# Side-chain recognition between a minibinder and a Candolleomyces DRBM domain-containing protein

The target was a DRBM domain-containing protein from Candolleomyces.

Target sequence: MVDGACAKFNNATLRLWNGRITSVVYVWETNDPDSPWRAEARLLEGDVVVRKFAQSSADRKQTAKDIAAETAWTWLCARYPTYDLINV

Starting binder sequence: QKVSSETLRKLLELLLQRLKSKFDPREMRLIRKVLRKAAAEVEAEGVEEEQFPPVLEIIVMRQGAEEGEFSDAQQDIVMDSMREHYEELQSQ

This is the structural model for those sequences.
Amino acid sequence: MVDGACAKFNNATLRLWNGRITSVVYVWETNDPDSPWRAEARLLEGDVVVRKFAQSSADRKQTAKDIAAETAWTWLCARYPTYDLINV
Amino acid sequence: QKVSSETLRKLLELLLQRLKSKFDPREMRLIRKVLRKAAAEVEAEGVEEEQFPPVLEIIVMRQGAEEGEFSDAQQDIVMDSMREHYEELQSQ
């Protein structure tokens, strides 16, 4: 797990789109006793969801958020390699 | 330096030609609609060349979402094709 994954996701989004796009990680509780938390990173333009990333599951809320954010950040790095998103 | 209308037209033609082998005619009608709308939006906005790839791609994602039938798989195929051709067009 990458330290500061939520911050990296936010910073990468800002670098790519200069505030045009909002990075969000939604998190919610489920009925699964082993993995009660799910999260999903999203990219928004205004109120429109333009991209959703793979949902995470975890035993702790912050862990679910961090996994979801890392998924999104990793996707952005792979998609836009020339924009220096690894060191954000 | 803003992306020219000619660059956008050439990219659109190349993408549509290459995508025909990957999608059936109904899917291609949707893809053509999404790509034409996205190109028009980029042209009207005046997107800088340095930001062109990520801005075009987010607009394609939004237009595809707004059309309601653009699946994640279709989107990814289109986006991969766009990345493949960016450098080709810039070298012209």

All structures and binding effects described here were computed rather than measured.

## The binder's third helix

The first mutant changed binder Ile59 to Pro, replacing a side chain that rested against target Arg20. Predicted binding dropped sharply, and the mutant could not be placed on the target with confidence. Proline lacks the amide hydrogen needed for helical hydrogen bonding, so at this point in the third helix it probably distorted the backbone.

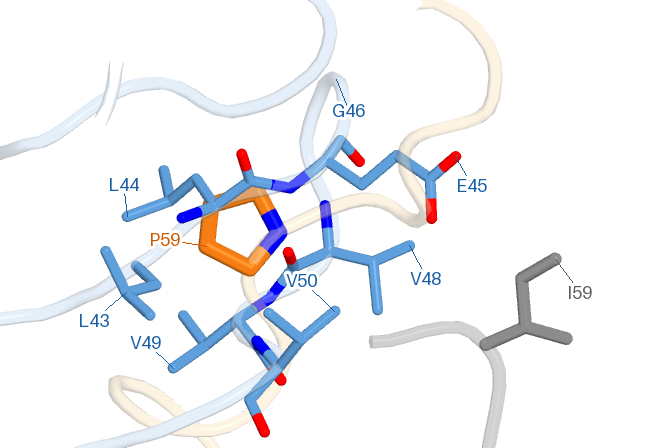
Ile59 to Pro, laid onto the earlier design's pose near target Glu45, Val48 and Val50, with the old side chain gray, the new one orange and target residues blue. Dashes in these pictures mark polar contacts in a single prediction; only those that persist from model to model count as bonds in the text.

Binder Met61, which lay across Val50 and Arg51 on a target strand, was changed to Phe. This rendered the binder less potent in the prediction. The ring kept Val50 but lost Arg51, and the salt bridge from binder Asp76 to that arginine also disappeared. A rigid ring may have fitted the strand less well than flexible methionine.

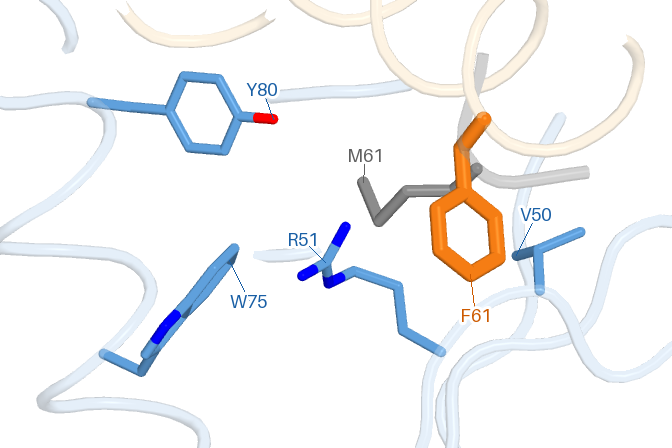
Met61 to Phe, with target Val50, Arg51, Trp75 and Tyr80.

Next came Pro54 to Trp. This binder proline nestled among target Leu16, Trp17, Tyr80 and Tyr83 and made a backbone hydrogen bond to Trp17. With tryptophan swapped in, the design was predicted to be a much weaker binder. No reliable bound arrangement emerged, which suggested that the indole was too large for this aromatic cluster.

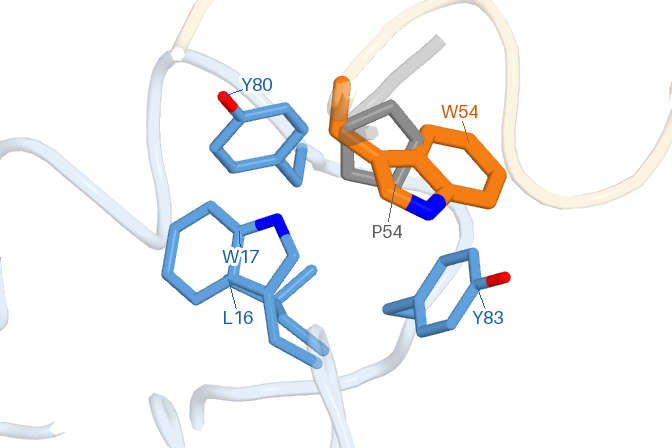
Pro54 to Trp, with target Leu16, Trp17, Tyr80 and Tyr83.

Binder Pro54 to Ala put a smaller residue in the same cluster. Once it was introduced, modelled binding became weaker. Alanine preserved the backbone hydrogen bond and still met target Trp17 and Tyr80, but no longer reached Leu16 or Tyr83. It apparently fitted the space without filling it as the proline ring had.

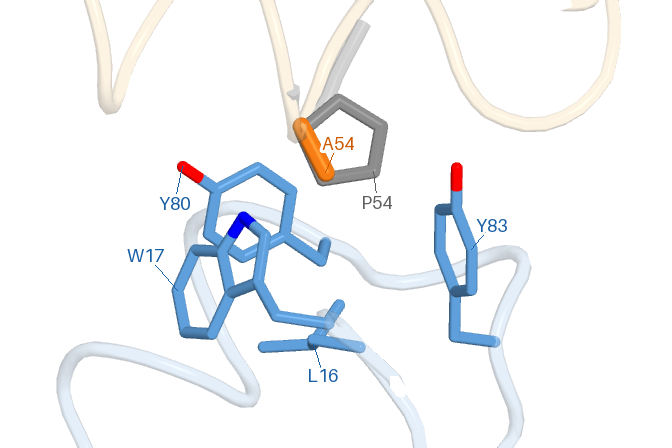
Pro54 to Ala, with target Leu16, Trp17, Tyr80 and Tyr83.

Binder Gln51, which only grazed target Leu16, was changed to Ile. Given this substitution, predicted binding fell. Isoleucine merely brushed target Tyr83, and binder Arg62 lost touch with target Val48. These small shifts did not clearly explain the result, though the nonpolar side chain had evidently found little surface to cover.

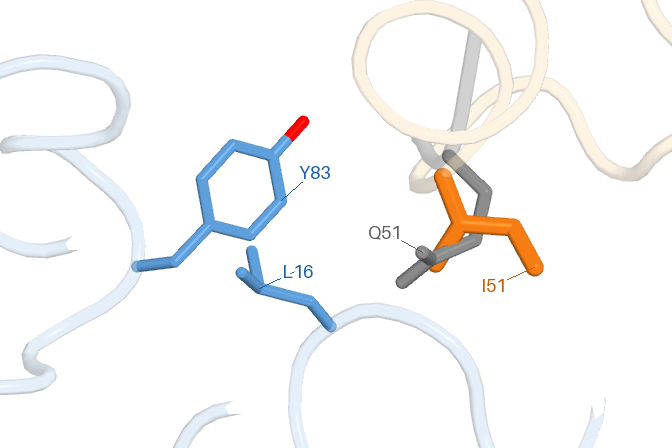
Gln51 to Ile, with target Leu16 and Tyr83.

Binder Glu57 formed a salt bridge with target Arg79 and lay against Tyr80, to which it was hydrogen-bonded. Changing Glu57 to Trp lowered the binder's computed potency. The indole reached target Trp17, Leu43, Val50, Arg51 and Trp75, but the original interactions vanished, and binder Ile59, Met61 and Arg62 each shed a contact. The new nonpolar surface seemingly did not repay the lost polar pairing and the disturbance to its neighbours.

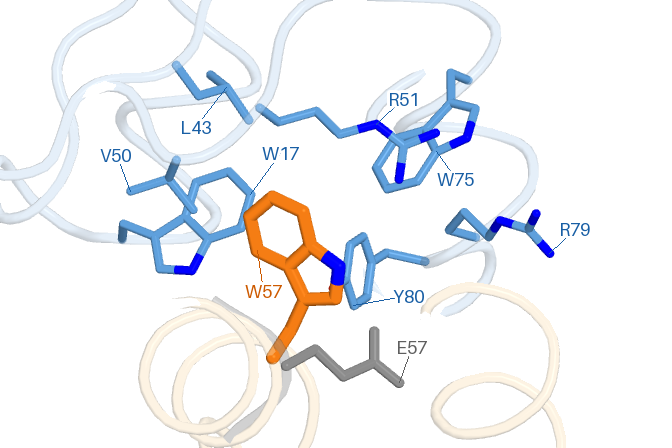
Glu57 to Trp, with target Trp17, Val50, Trp75, Arg79 and Tyr80.

Binder Pro54 to Tyr offered another ring to the cluster of target Leu16, Trp17, Tyr80 and Tyr83. The mutant ended up a far weaker binder in the calculation, with no dependable position on the target. As with tryptophan, the likely trouble was bulk: an aromatic surface need not have room for another aromatic side chain.

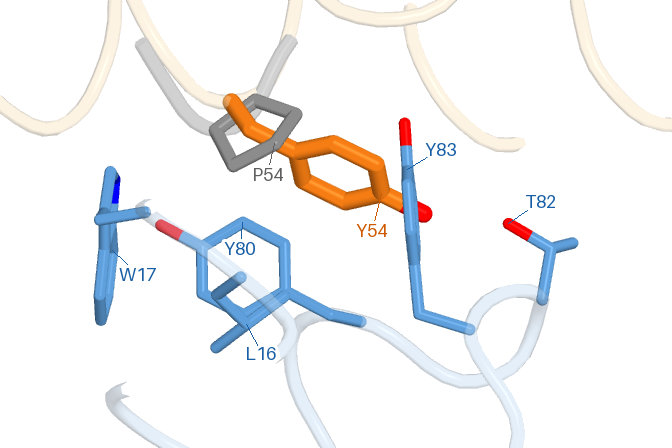
Pro54 to Tyr, laid onto the earlier design's pose, with target Leu16, Trp17, Tyr80 and Tyr83.

## The target's surface around Leu16 and Trp17

Binder Gln51, with its glancing contact to target Leu16, was next changed to Arg. Once arginine was introduced, the design became a tighter binder by prediction and took over as the incumbent. The new side chain hydrogen-bonded to the backbone of target Arg15 and Leu16. Arginine is long and rich in hydrogen-bond donors, which probably let it reach carbonyl groups near the end of that target helix, as neither glutamine nor isoleucine had.

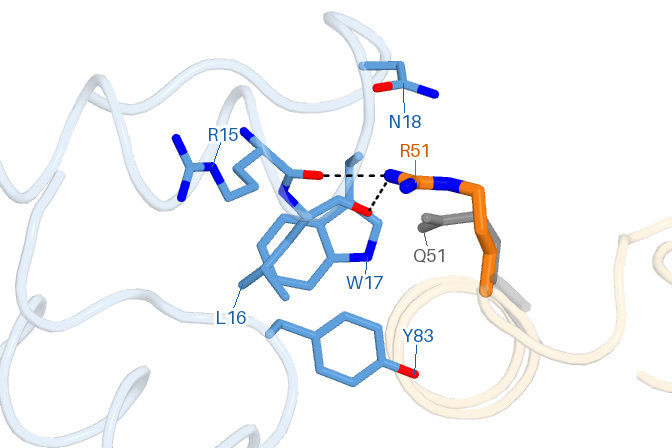
Gln51 to Arg, with target Arg15, Leu16, Trp17 and Asn18.

Binder Ile58 sat against target Trp17, Ile21 and Val50. Given Ile58 to Ala, computed binding dropped below that of the incumbent. Alanine retained Trp17 and Ile21 but not Val50, while binder Pro54 lost target Leu16 and binder Met61 lost target Arg51. In this design, the shorter side chain seemed to loosen the surrounding fit.

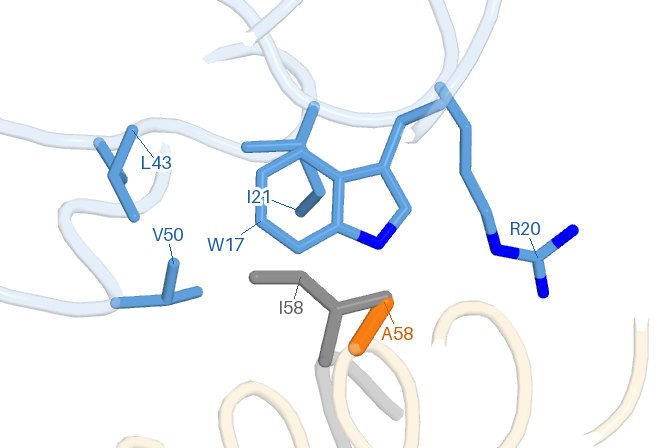
Ile58 to Ala, with target Trp17, Ile21 and Val50.

Binder Pro53, which scarcely met target Tyr83, was changed to Val. This left the binder neither more nor less potent in the prediction, and the proline stayed. Valine made a similarly faint contact with target Tyr80, and a few contacts came and went elsewhere. Unlike its neighbour Pro54, this residue appeared to be peripheral.

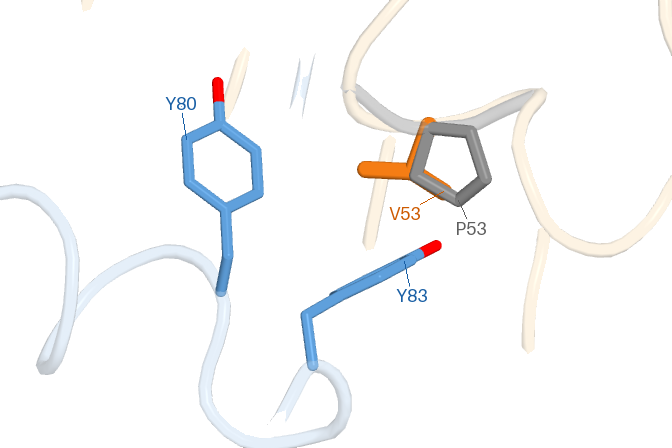
Pro53 to Val, with target Tyr80 and Tyr83.

## The target strand from Val50 to Lys52

Asp72, in the binder's fourth helix, had no steady partner on the target. With Asp72 to Asn swapped in, the design was predicted to be a much stronger binder and became the incumbent. Asparagine lay against target Arg51 and hydrogen-bonded to the backbone of Lys52, while binder Gln75 gained a bond to the backbone of target Val50. An amide can donate a hydrogen bond where a carboxylate cannot, which probably suited the exposed backbone of this strand.

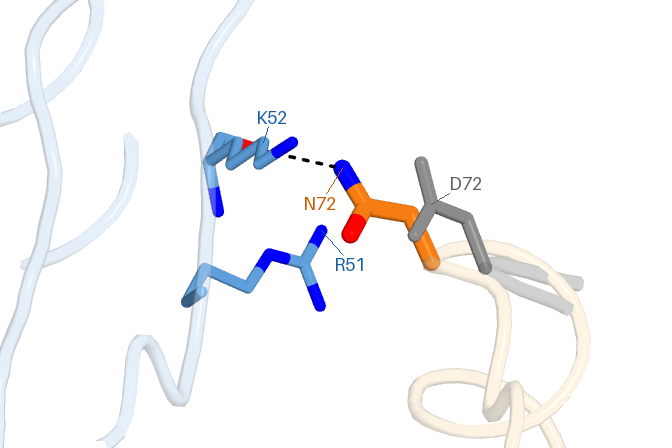
Asp72 to Asn, with target Arg51 and Lys52.

Binder Ile58 to Ala was then repeated in the new incumbent, where the isoleucine again met target Trp17, Ile21 and Val50. This time modelled binding became neither tighter nor weaker, and isoleucine was kept. Alanine touched only Ile21, but binder Met61 now reached target Trp17 and Ile21. That compensation, perhaps with the added hold of Asn72, may explain why the cost of this substitution depended on its background.

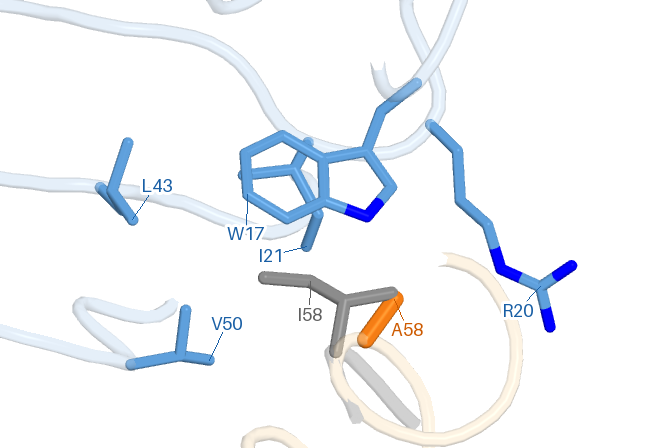
Ile58 to Ala in the Asn72 background, with target Trp17, Ile21 and Val50.

Binder Asn72, resting on target Arg51 and bonded to the Lys52 backbone, was changed to Leu. Predicted binding fell steeply. Leucine, similar in size, still lay against Arg51 but could not form the hydrogen bond. Together with the aspartate comparison, this implied that the amide was what mattered, and that simply removing a charge or covering the arginine was insufficient.

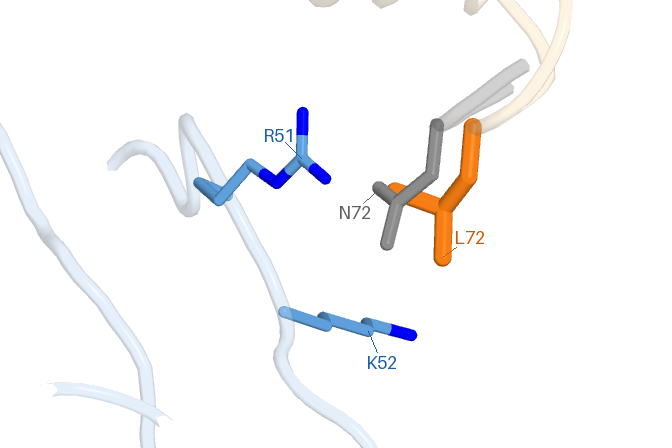
Asn72 to Leu, with target Arg51 and Lys52.

## Polar side chains along the third helix

Binder Arg51 to Gln restored the starting residue in place of one that leaned on target Leu16 and bonded to the backbone of Arg15 and Leu16. The reversion rendered the binder less potent in the calculation. Glutamine again only skimmed Leu16, and nothing else changed, supporting the inference that arginine's reach to the backbone remained useful alongside Asn72.

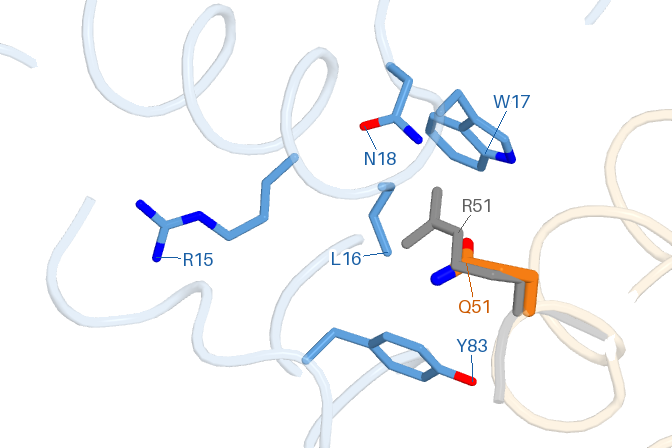
Binder Arg51 to Gln, with target Arg15, Leu16 and Trp17.

Binder Arg62 lay along target Glu45, Val48 and Val50 and formed a salt bridge with that glutamate, despite the like charge of target Arg20 nearby. With Arg62 to Asn, the design ended up a far weaker predicted binder. Asparagine kept Val50 and hydrogen-bonded to target Glu45, but the salt bridge and the Val48 contact were gone. Arginine's charge and length apparently outweighed any repulsion from Arg20.

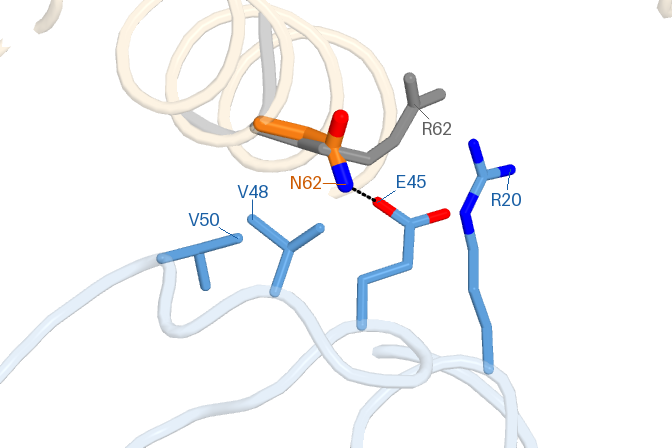
Arg62 to Asn, with target Arg20, Glu45, Val48 and Val50.

Binder Glu57 to Asp shortened the side chain that paired with target Arg79 and hydrogen-bonded to Tyr80. Once it was introduced, computed binding became tighter, and this mutant became the incumbent. Aspartate kept the bond to Tyr80 and settled against that residue, but gave up the salt bridge. Binder Asp76 now paired with target Arg79, and binder Arg83 no longer sat unfavorably close to that positive charge. The gain may have come from this rearrangement of charges as much as from the local fit.

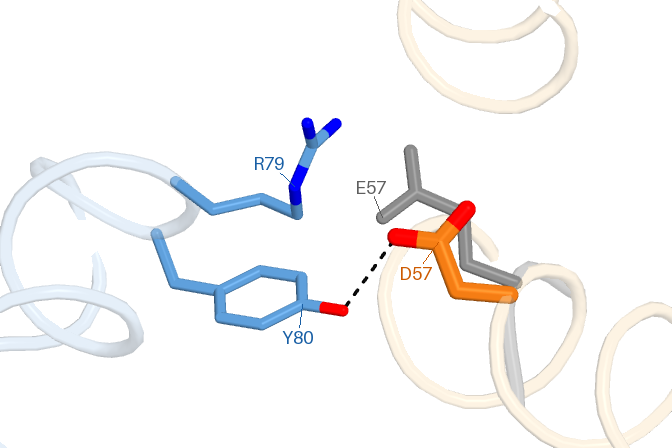
Glu57 to Asp, with target Arg79 and Tyr80.

## Nonpolar side chains beside Trp17

In this incumbent, binder Pro54 touched target Trp17, Tyr80 and Tyr83 and kept its backbone bond to Trp17. Given Pro54 to Leu, predicted binding dropped sharply. Leucine preserved that bond and met both tyrosines, but no longer nestled against Trp17. Binder Glu50 also lost its backbone bond to target Tyr83, and binder Asp76 its salt bridge to target Arg79. The larger side chain probably shifted the helix, consistent with a site that suited proline's compact shape.

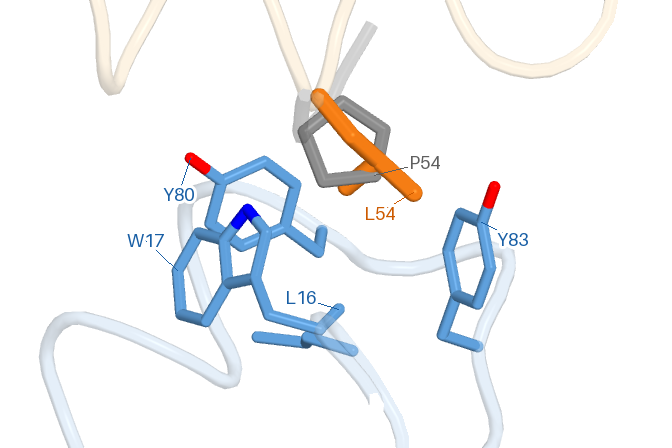
Pro54 to Leu, with target Leu16, Trp17, Tyr80 and Tyr83.

Binder Ile58, now touching target Trp17 and Ile21, was changed to Val. The substitution left predicted potency about the same and was not carried forward. Valine made the same contacts, so isoleucine's extra carbon seemed to contribute little here.

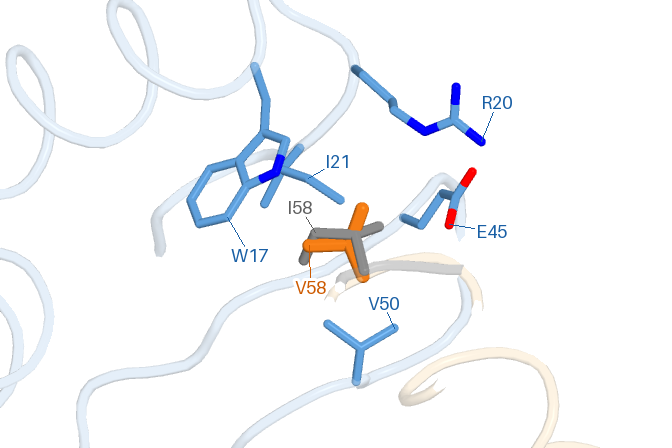
Ile58 to Val, with target Trp17, Ile21 and Val50.

## The interface as a whole

The best design carried Gln51 to Arg, Glu57 to Asp and Asp72 to Asn. It was predicted to bind far better than the starting binder, with a confidently modelled interface.

Final binder sequence: QKVSSETLRKLLELLLQRLKSKFDPREMRLIRKVLRKAAAEVEAEGVEEERFPPVLDIIVMRQGAEEGEFSNAQQDIVMDSMREHYEELQSQ

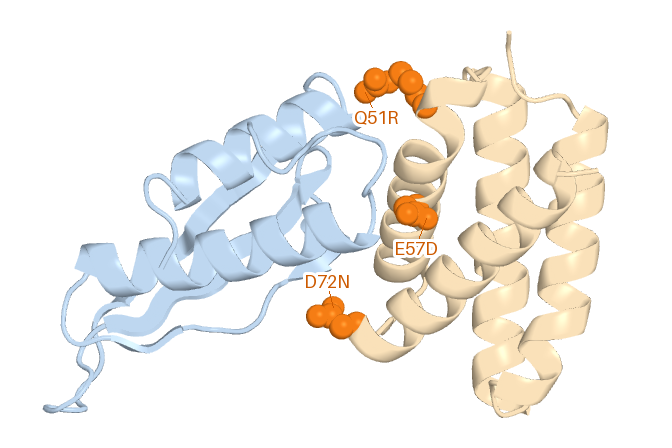
The whole final complex, with the target pale blue, the binder pale orange and the side chains that differ from the start as orange spheres.

The predictions favored a compact nonpolar centre on the binder, with Pro54 against target Trp17, Tyr80 and Tyr83, and flexible Met61 across target Val50 and Arg51. Binder position 58, beside target Trp17 and Ile21, was more forgiving, accepting valine and, in one background, alanine.

Around that centre, they favored polar side chains of the proper reach: binder Arg51 for the target's Leu16 backbone, Asn72 for its Lys52 backbone, Asp57 for its Tyr80 and Arg62 for its Glu45. Binder Glu41 and Glu45 also paired with target Arg20, Asp76 with target Arg51 and Arg79, and Asp80 with target Arg79, although these acids were never varied.

The changes to avoid, by prediction, were replacing binder Pro54 with either larger or smaller residues, putting proline at 59, adding aromatic bulk at 57 or 61, shortening Arg62 to asparagine, and placing nonpolar side chains at 51 or 72, where the target offered backbone hydrogen bonds.